Engineer: A methionine on a helix of the target, a bacterial SCP2 domain-containing protein, lies amid side chains from both the framework and CDR3 of our nanobody binder.

The target is: MAYTDVKETFEKMPSVFNAEKAQGIDAAVQYFIEGAGGGNWFIELKDGNCRVEEGTHDSPKVTITMNTGIWLALVNQEMSGMQAAMSGKLKAQGDTMLAQKIPLIFPL

The starting nanobody is: QVQLVESGGGLVQAGDSLRLSCAASGRGFSDYALGWFRQAPGKERERVASIEPGDGSTDYADSVKGRFTISRDNAKRTLYLQMNTLKPEDTAVYYCAAVDRSYTRYWGQGTQVTVSS

Here is the predicted structure of the unmutated complex.
């Protein structure tokens, strides 16, 4: 069933967390989801654990910005992150390789 | 850093076929997501087709499904667009696009395709 609520997707992430894929990572990824139904969330990976919270992290390794519709398309596997970036609908700054691991660590 | 150069555009008649090529320079071509976009006068640039790195999964705009085929040759660092059964509404400047693993986007300069009735 397709996701329709951005907040729900972030709230579900801890329940699908793949600790094996997160091994050796000590970093945070910041998401800025713009538009109606959006908001700011960060994912912090540390000591094989995750923390997914609404808000702005103090020192993220990467920041990712997109609209609510694009976020939902990505998590519903209707579009890849590279396709969104190609169309100018996803902006990334920092450690983009870390950002690309997020779908593997959190298979929604 | 990559440079993209399109070729193969021109003036053709409705119903004709045309093949566009996009030659890429630089390293890492096999890791790029690639795509073709087009822009008709007075309209915004729109995605025509895209192809993923790795498994080579493709996606097409509804207006071109069944008529256009995107493909890539990683050894030659070349992206192709085979355009069959061309229509006047396919008239546009066609752009090659690439995105690398750092999410950096690259555009070609474009090649004109004009389809007369």
């Amino acid at each position: 069933m397709a996701y329709t609520d951005v907040k729900e997707t972030f709230e579900k992430m801890p329940s699908v967390f793949n600790a094996e894929k997160a091994q050796g990572i000590d970093a945070a990824v910041q998401y800025f989801i713009e538009g109606a139904g959006g908001g700011n969330w960060f994912i912090e990976l540390k000591d094989g654990n995750c923390r997914v919270e609404e808000g702005t992290h103090d020192s993220p390794k990467v920041t990712i910005t997109m609209n609510t519709g694009i976020w939902l398309a990505l998590v519903n596997q209707e579009m890849s992150g590279m396709q969104a970036a190609m169309s100018g609908k996803l902006k990334a700054q920092g450690d983009t390789m870390l950002a690309q691991k997020i779908p593997l660590i959190f298979p929604l | 850093q990559v440079q993209l150069v399109e070729s193969g555009g021109g003036l053709v008649q409705a119903g004709d076929s045309l093949r566009l090529s996009c030659a890429a320079s630089g390293r890492g071509f096999s890791d790029y997501a690639l795509g073709w976009f087009r822009q008709a006068p007075g309209k915004e640039r729109e995605r025509v087709a895209s192809i993923e790195p790795g498994d080579g999964s493709t996606d097409y705009a509804d207006s071109v499904k069944g008529r256009f085929t995107i493909s890539r040759d990683n050894a030659k660092r070349t992206l192709y667009l085979q355009m069959n059964t061309l229509k006047p509404e396919d008239t546009a400047v066609y752009y090659c696009a690439a995105v690398d693993r750092s999410y950096t986007r690259y555009w070609g300069q474009g090649t004109q395709v004009t389809v007369s009735s």

Analyst: That is Met86, numbering sequentially along each chain rather than by an antibody scheme. The binder's Phe37, Ala97, Val99 and Arg105 surround it, while CDR2 meets the target's Met82 and Gln83. Every structure and binding outcome here is computed, not measured.

Engineer: What does the mutation of alanine 33 to tryptophan, in the binder's CDR1, do?

Analyst: Predicted binding stays about level. Alanine rests against the target's Met82, and tryptophan also reaches Gln83 and Met86. Other contacts shift, with the binder's Val99 leaving the target's Ala85. We keep alanine.

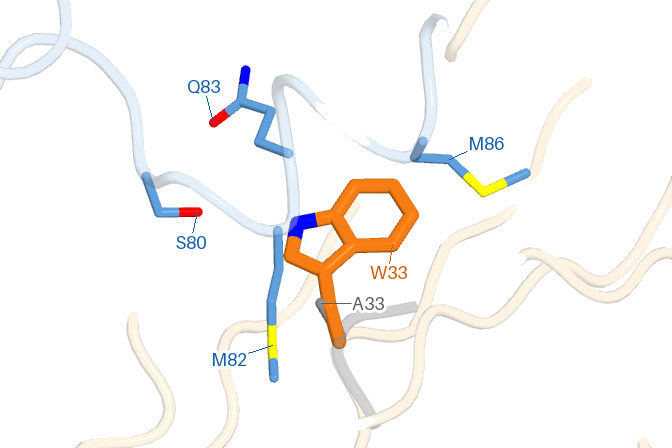
Alanine 33 to tryptophan, old side chain gray and new orange, with target Met82, Gln83 and Met86 in blue. Here and below, any dashes link polar atoms that lie close in one sampled model; some don't hold up in repeat predictions, and the text doesn't count them.

Engineer: And arginine 101 to lysine, in CDR3?

Analyst: No real change is predicted, so arginine stays. Lysine loses the contact with the target's Met97 but keeps the hydrogen bond to Gln100, which comes from the binder's backbone.

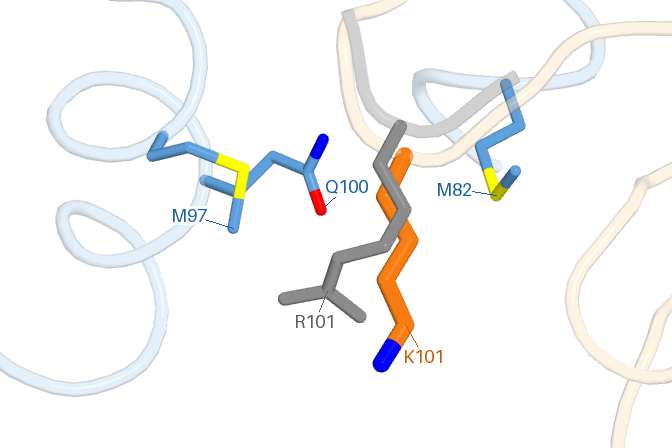
Arginine 101 to lysine, with target Met97 and Gln100.

Engineer: What about glycine 35 to threonine, in CDR1?

Analyst: That is predicted to impair binding severely. Glycine only grazes the target's Met86, whereas threonine presses against it and hydrogen-bonds to Gln83. Added contacts don't explain a loss, though a branched side chain may be too crowded here.

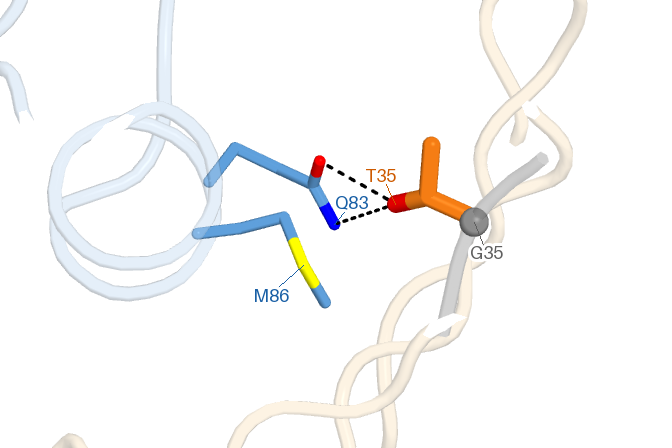
Glycine 35 to threonine, with target Gln83 and Met86.

Engineer: Tyrosine 32 to phenylalanine, in the same loop?

Analyst: Expected binding is much the same. Either ring just brushes the target's Met82, so the hydroxyl seems dispensable.

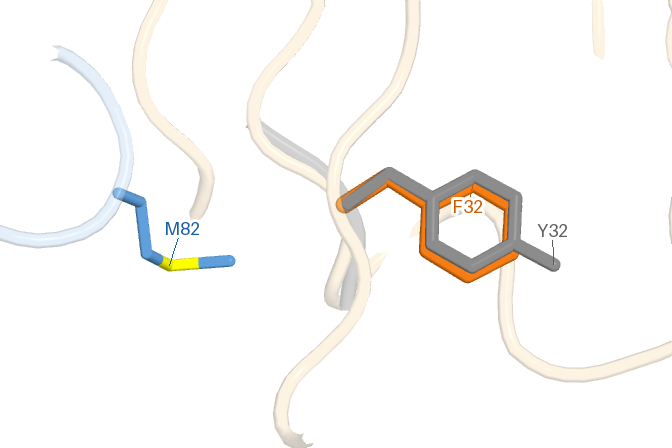
Tyrosine 32 to phenylalanine, with target Met82.

Engineer: Nearby, how does leucine 34 to phenylalanine fare?

Analyst: It is predicted to be neutral. Both residues make only glancing contact with the target's Met86. The starting sequence remains the best design so far.

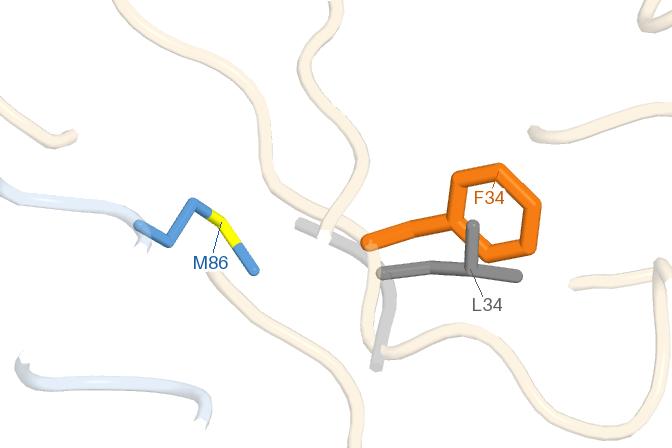
Leucine 34 to phenylalanine, with target Met86.

Engineer: The next round changes glutamate 52 to tyrosine, in CDR2.

Analyst: This is predicted to improve binding, and it gives the best design so far. Glutamate hydrogen-bonds to the target's Ser80 and Gln83. Tyrosine gives up those bonds and lies against Met82 and Gln83, so an aromatic face probably suits the methionine's greasy side chain better than a charge does. Elsewhere, the binder's Ser102 gains a hydrogen bond to the target's Thr96, and its Ala97 eases off Met86.

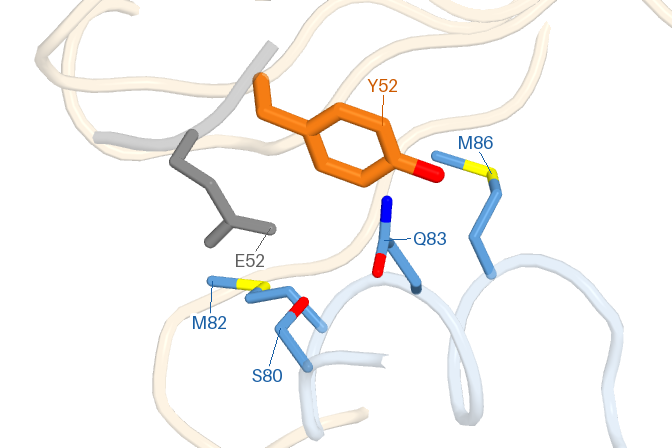
Glutamate 52 to tyrosine, with target Ser80, Met82 and Gln83.

Engineer: With Tyr52 in place, what of arginine 101 to phenylalanine?

Analyst: Predicted binding hardly moves, and arginine stays. The backbone bond to the target's Gln100 persists, and the ring adds contact with Met97 and Gln100, but the binder's Ser102 loses its bond to Thr96.

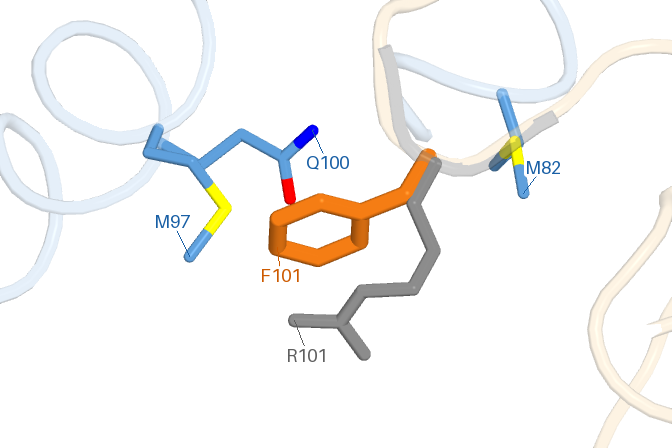
Arginine 101 to phenylalanine, with target Met97 and Gln100.

Engineer: Back in CDR1, alanine 33 to valine?

Analyst: It is predicted to impair binding greatly. Alanine sits against the target's Met82, but valine yields no reliable bound structure to inspect. Tryptophan is tolerated in the starting design, so size alone is a poor explanation. Branching near the backbone, or the presence of the binder's Tyr52, may matter.

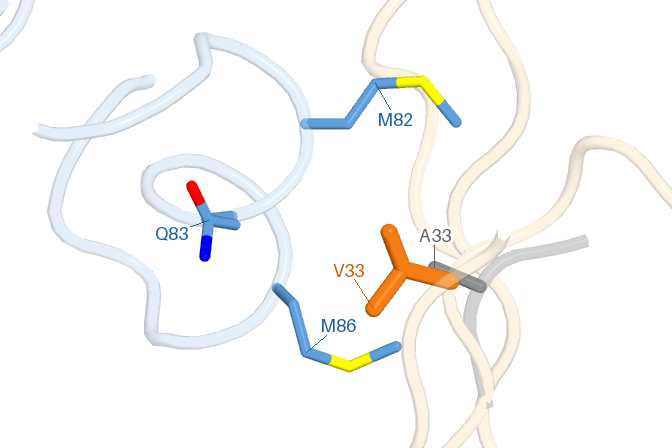
Alanine 33 to valine, with target Met82, Gln83 and Met86.

Engineer: What happens with tyrosine 103 to tryptophan, in CDR3?

Analyst: The mutation is predicted to improve binding, so it joins Tyr52 in the best design so far. Tryptophan keeps tyrosine's contacts with the target's Gly81, Ala85, Leu90 and Gln100, and trades Met82 for Ile64, on a strand. The larger ring probably fills this mostly nonpolar hollow better, although the binder's Ser102 loses a hydrogen bond to Thr96.

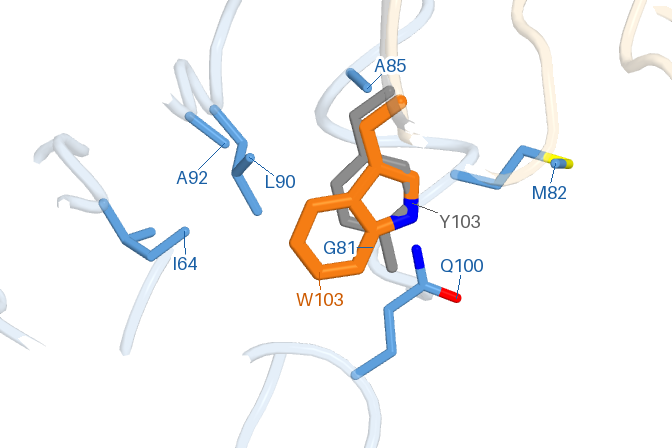
Tyrosine 103 to tryptophan, with target Ile64, Gly81, Ala85, Leu90 and Gln100.

Engineer: And serine 50 to tryptophan, in CDR2?

Analyst: That is predicted to impair binding sharply. Serine, which initially bonds to the target's Gln83, by now only skims Met86. With tryptophan, no trustworthy complex emerges, perhaps because the ring has no room.

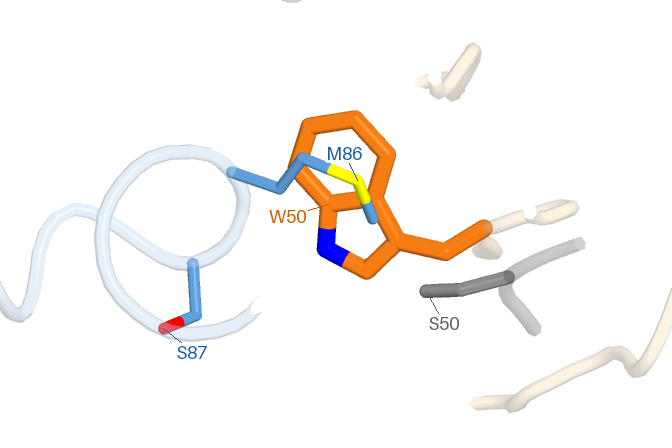
Serine 50 to tryptophan, with target Met86 and Ser87.

Engineer: How about arginine 101 to tryptophan?

Analyst: It is predicted to impair binding, so arginine remains. The backbone bond to the target's Gln100 survives and the ring meets Met97, as with phenylalanine. These contacts don't account for the loss, though the extra bulk may sit awkwardly in a loop now carrying Trp103.

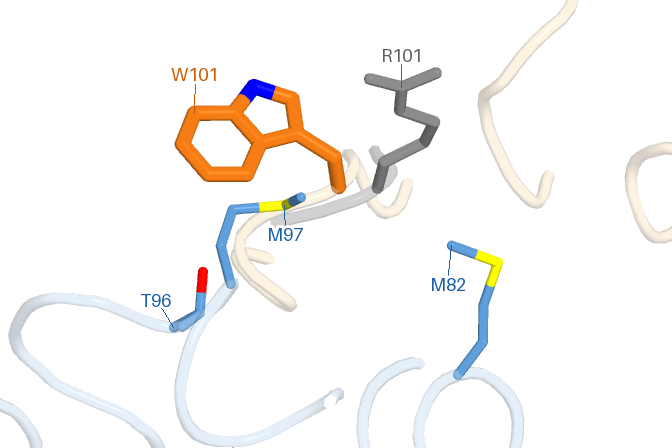
Arginine 101 to tryptophan, with target Thr96 and Met97.

Engineer: In CDR2, aspartate 55 to serine?

Analyst: Binding is predicted to hold steady. Neither residue has lasting contact with the target, which probably explains why removing the charge matters little.

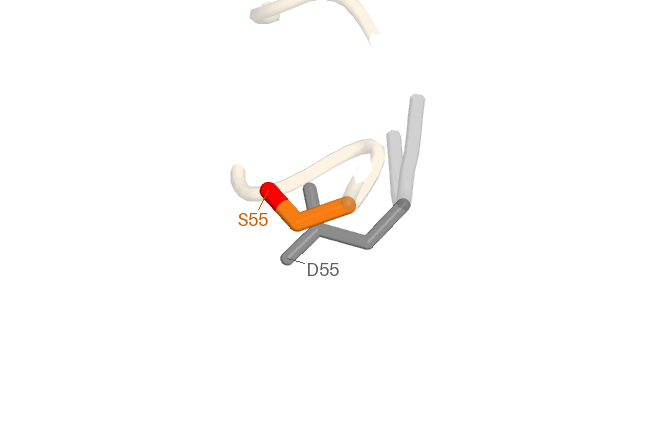
Aspartate 55 to serine, with no target residue near enough to draw.

Engineer: Along that loop, serine 57 to tyrosine?

Analyst: The prediction shows no appreciable difference. Serine stays clear of the target, and tyrosine only just reaches its Gln83.

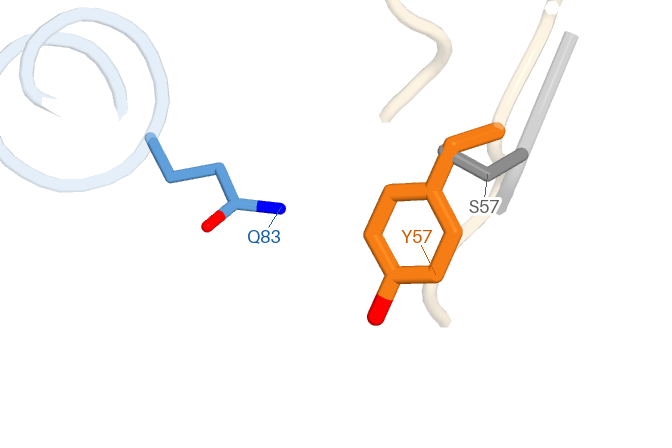
Serine 57 to tyrosine, with target Gln83.

Engineer: What does serine 102 to arginine do in CDR3?

Analyst: It leaves predicted binding about where it is. A hydrogen bond from this position to the target's Thr96, which comes and goes between models, appears with both residues here. It uses the binder's backbone, and arginine adds no steady contact.

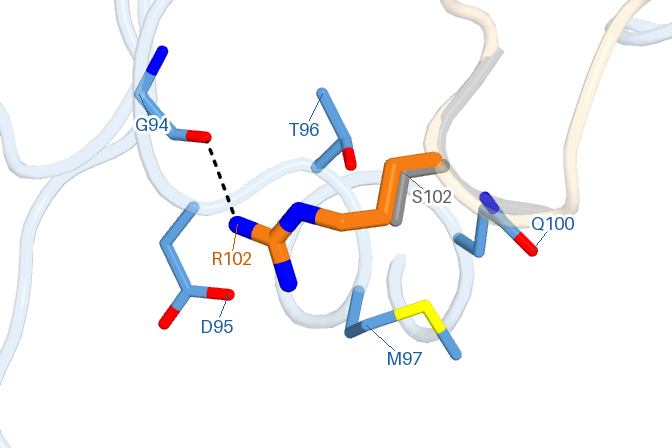
Serine 102 to arginine, with target Thr96, Met97 and Gln100.

Engineer: Returning to CDR2, tyrosine 52 to aspartate?

Analyst: This is predicted to impair binding heavily, so tyrosine stays. Aspartate hydrogen-bonds to the target's Gln83 but abandons Met82, and new contacts from the binder's Trp103 to Ala92 and Thr96 don't compensate. Both acids trail tyrosine here, suggesting that covering Met82 matters more than bonding to Gln83.

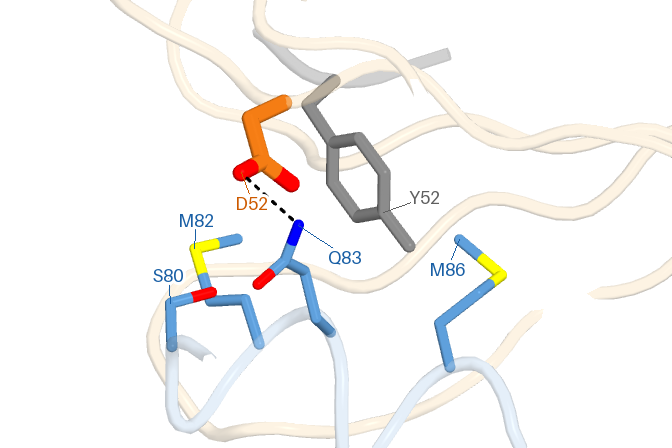
Tyrosine 52 to aspartate, with target Met82 and Gln83.

Engineer: Glycine 28 to asparagine, in CDR1?

Analyst: Computed binding is essentially unchanged. Neither residue engages the target in any sustained way.

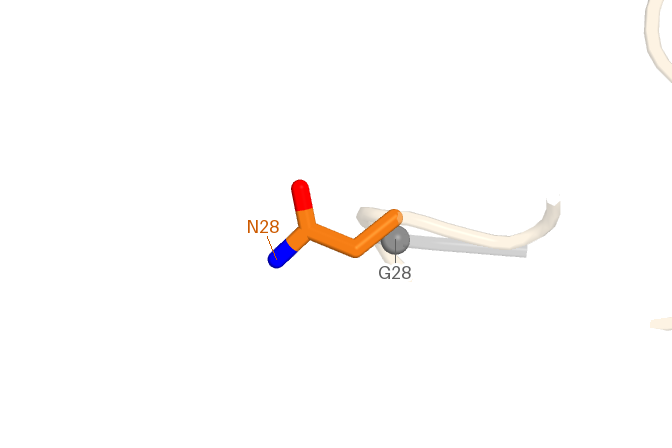
Glycine 28 to asparagine, with no target residue near enough to draw.

Engineer: What about serine 102 to glycine?

Analyst: Little difference in binding is expected. The backbone bond to the target's Thr96 remains without any side chain, consistent with the arginine result.

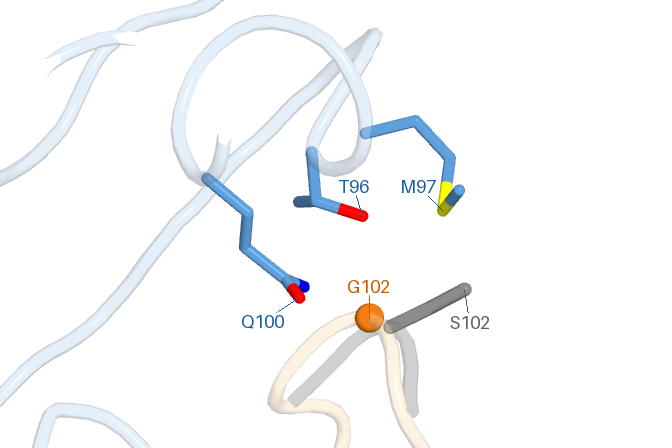
Serine 102 to glycine, with target Thr96.

Engineer: And alanine 97 to valine, in CDR3?

Analyst: Predicted binding is comparable, so alanine stays. Valine turns a light touch on the target's Met86 into closer packing, without evident benefit.

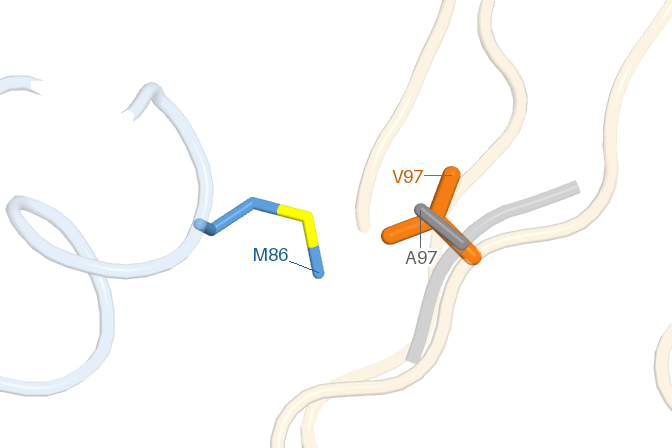
Alanine 97 to valine, with target Met86.

Engineer: Which design comes out best overall?

Analyst: The one carrying just glutamate 52 to tyrosine and tyrosine 103 to tryptophan. It is predicted to bind better than the start, with moderate confidence in the modelled interface.

Its sequence is: QVQLVESGGGLVQAGDSLRLSCAASGRGFSDYALGWFRQAPGKERERVASIYPGDGSTDYADSVKGRFTISRDNAKRTLYLQMNTLKPEDTAVYYCAAVDRSWTRYWGQGTQVTVSS

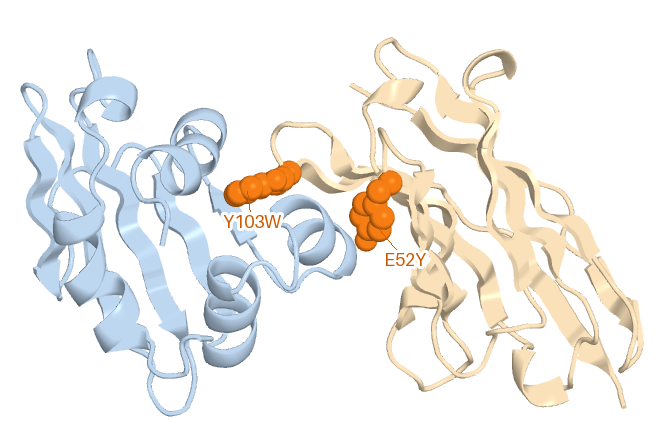
The final complex, target pale blue and binder pale orange, with the changed side chains Tyr52 and Trp103 as orange spheres.

Engineer: So what does this target want from a binder?

Analyst: The predictions favor nonpolar cover for its helical methionines and the hollow nearby. The binder's Tyr52 lays an aromatic ring over Met82 and Gln83, while Trp103 supplies a larger one beside Ile64, Ala85 and Leu90. Its Ala33, Pro53 and Val99 also meet Met82. Phe37, Val99 and Arg105 enclose Met86, with the arginine hydrogen-bonding to that residue's backbone.

Binder positions 101 and 102 bond to the target's Gln100 and Thr96 through their own backbone, and accept varied side chains. The predictions favor keeping Gly35 and Ser50 small, and avoiding acids at 52, valine at 33 and tryptophan at 101. Mutations at the fringe change little, and extra contacts alone do not assure better predicted binding.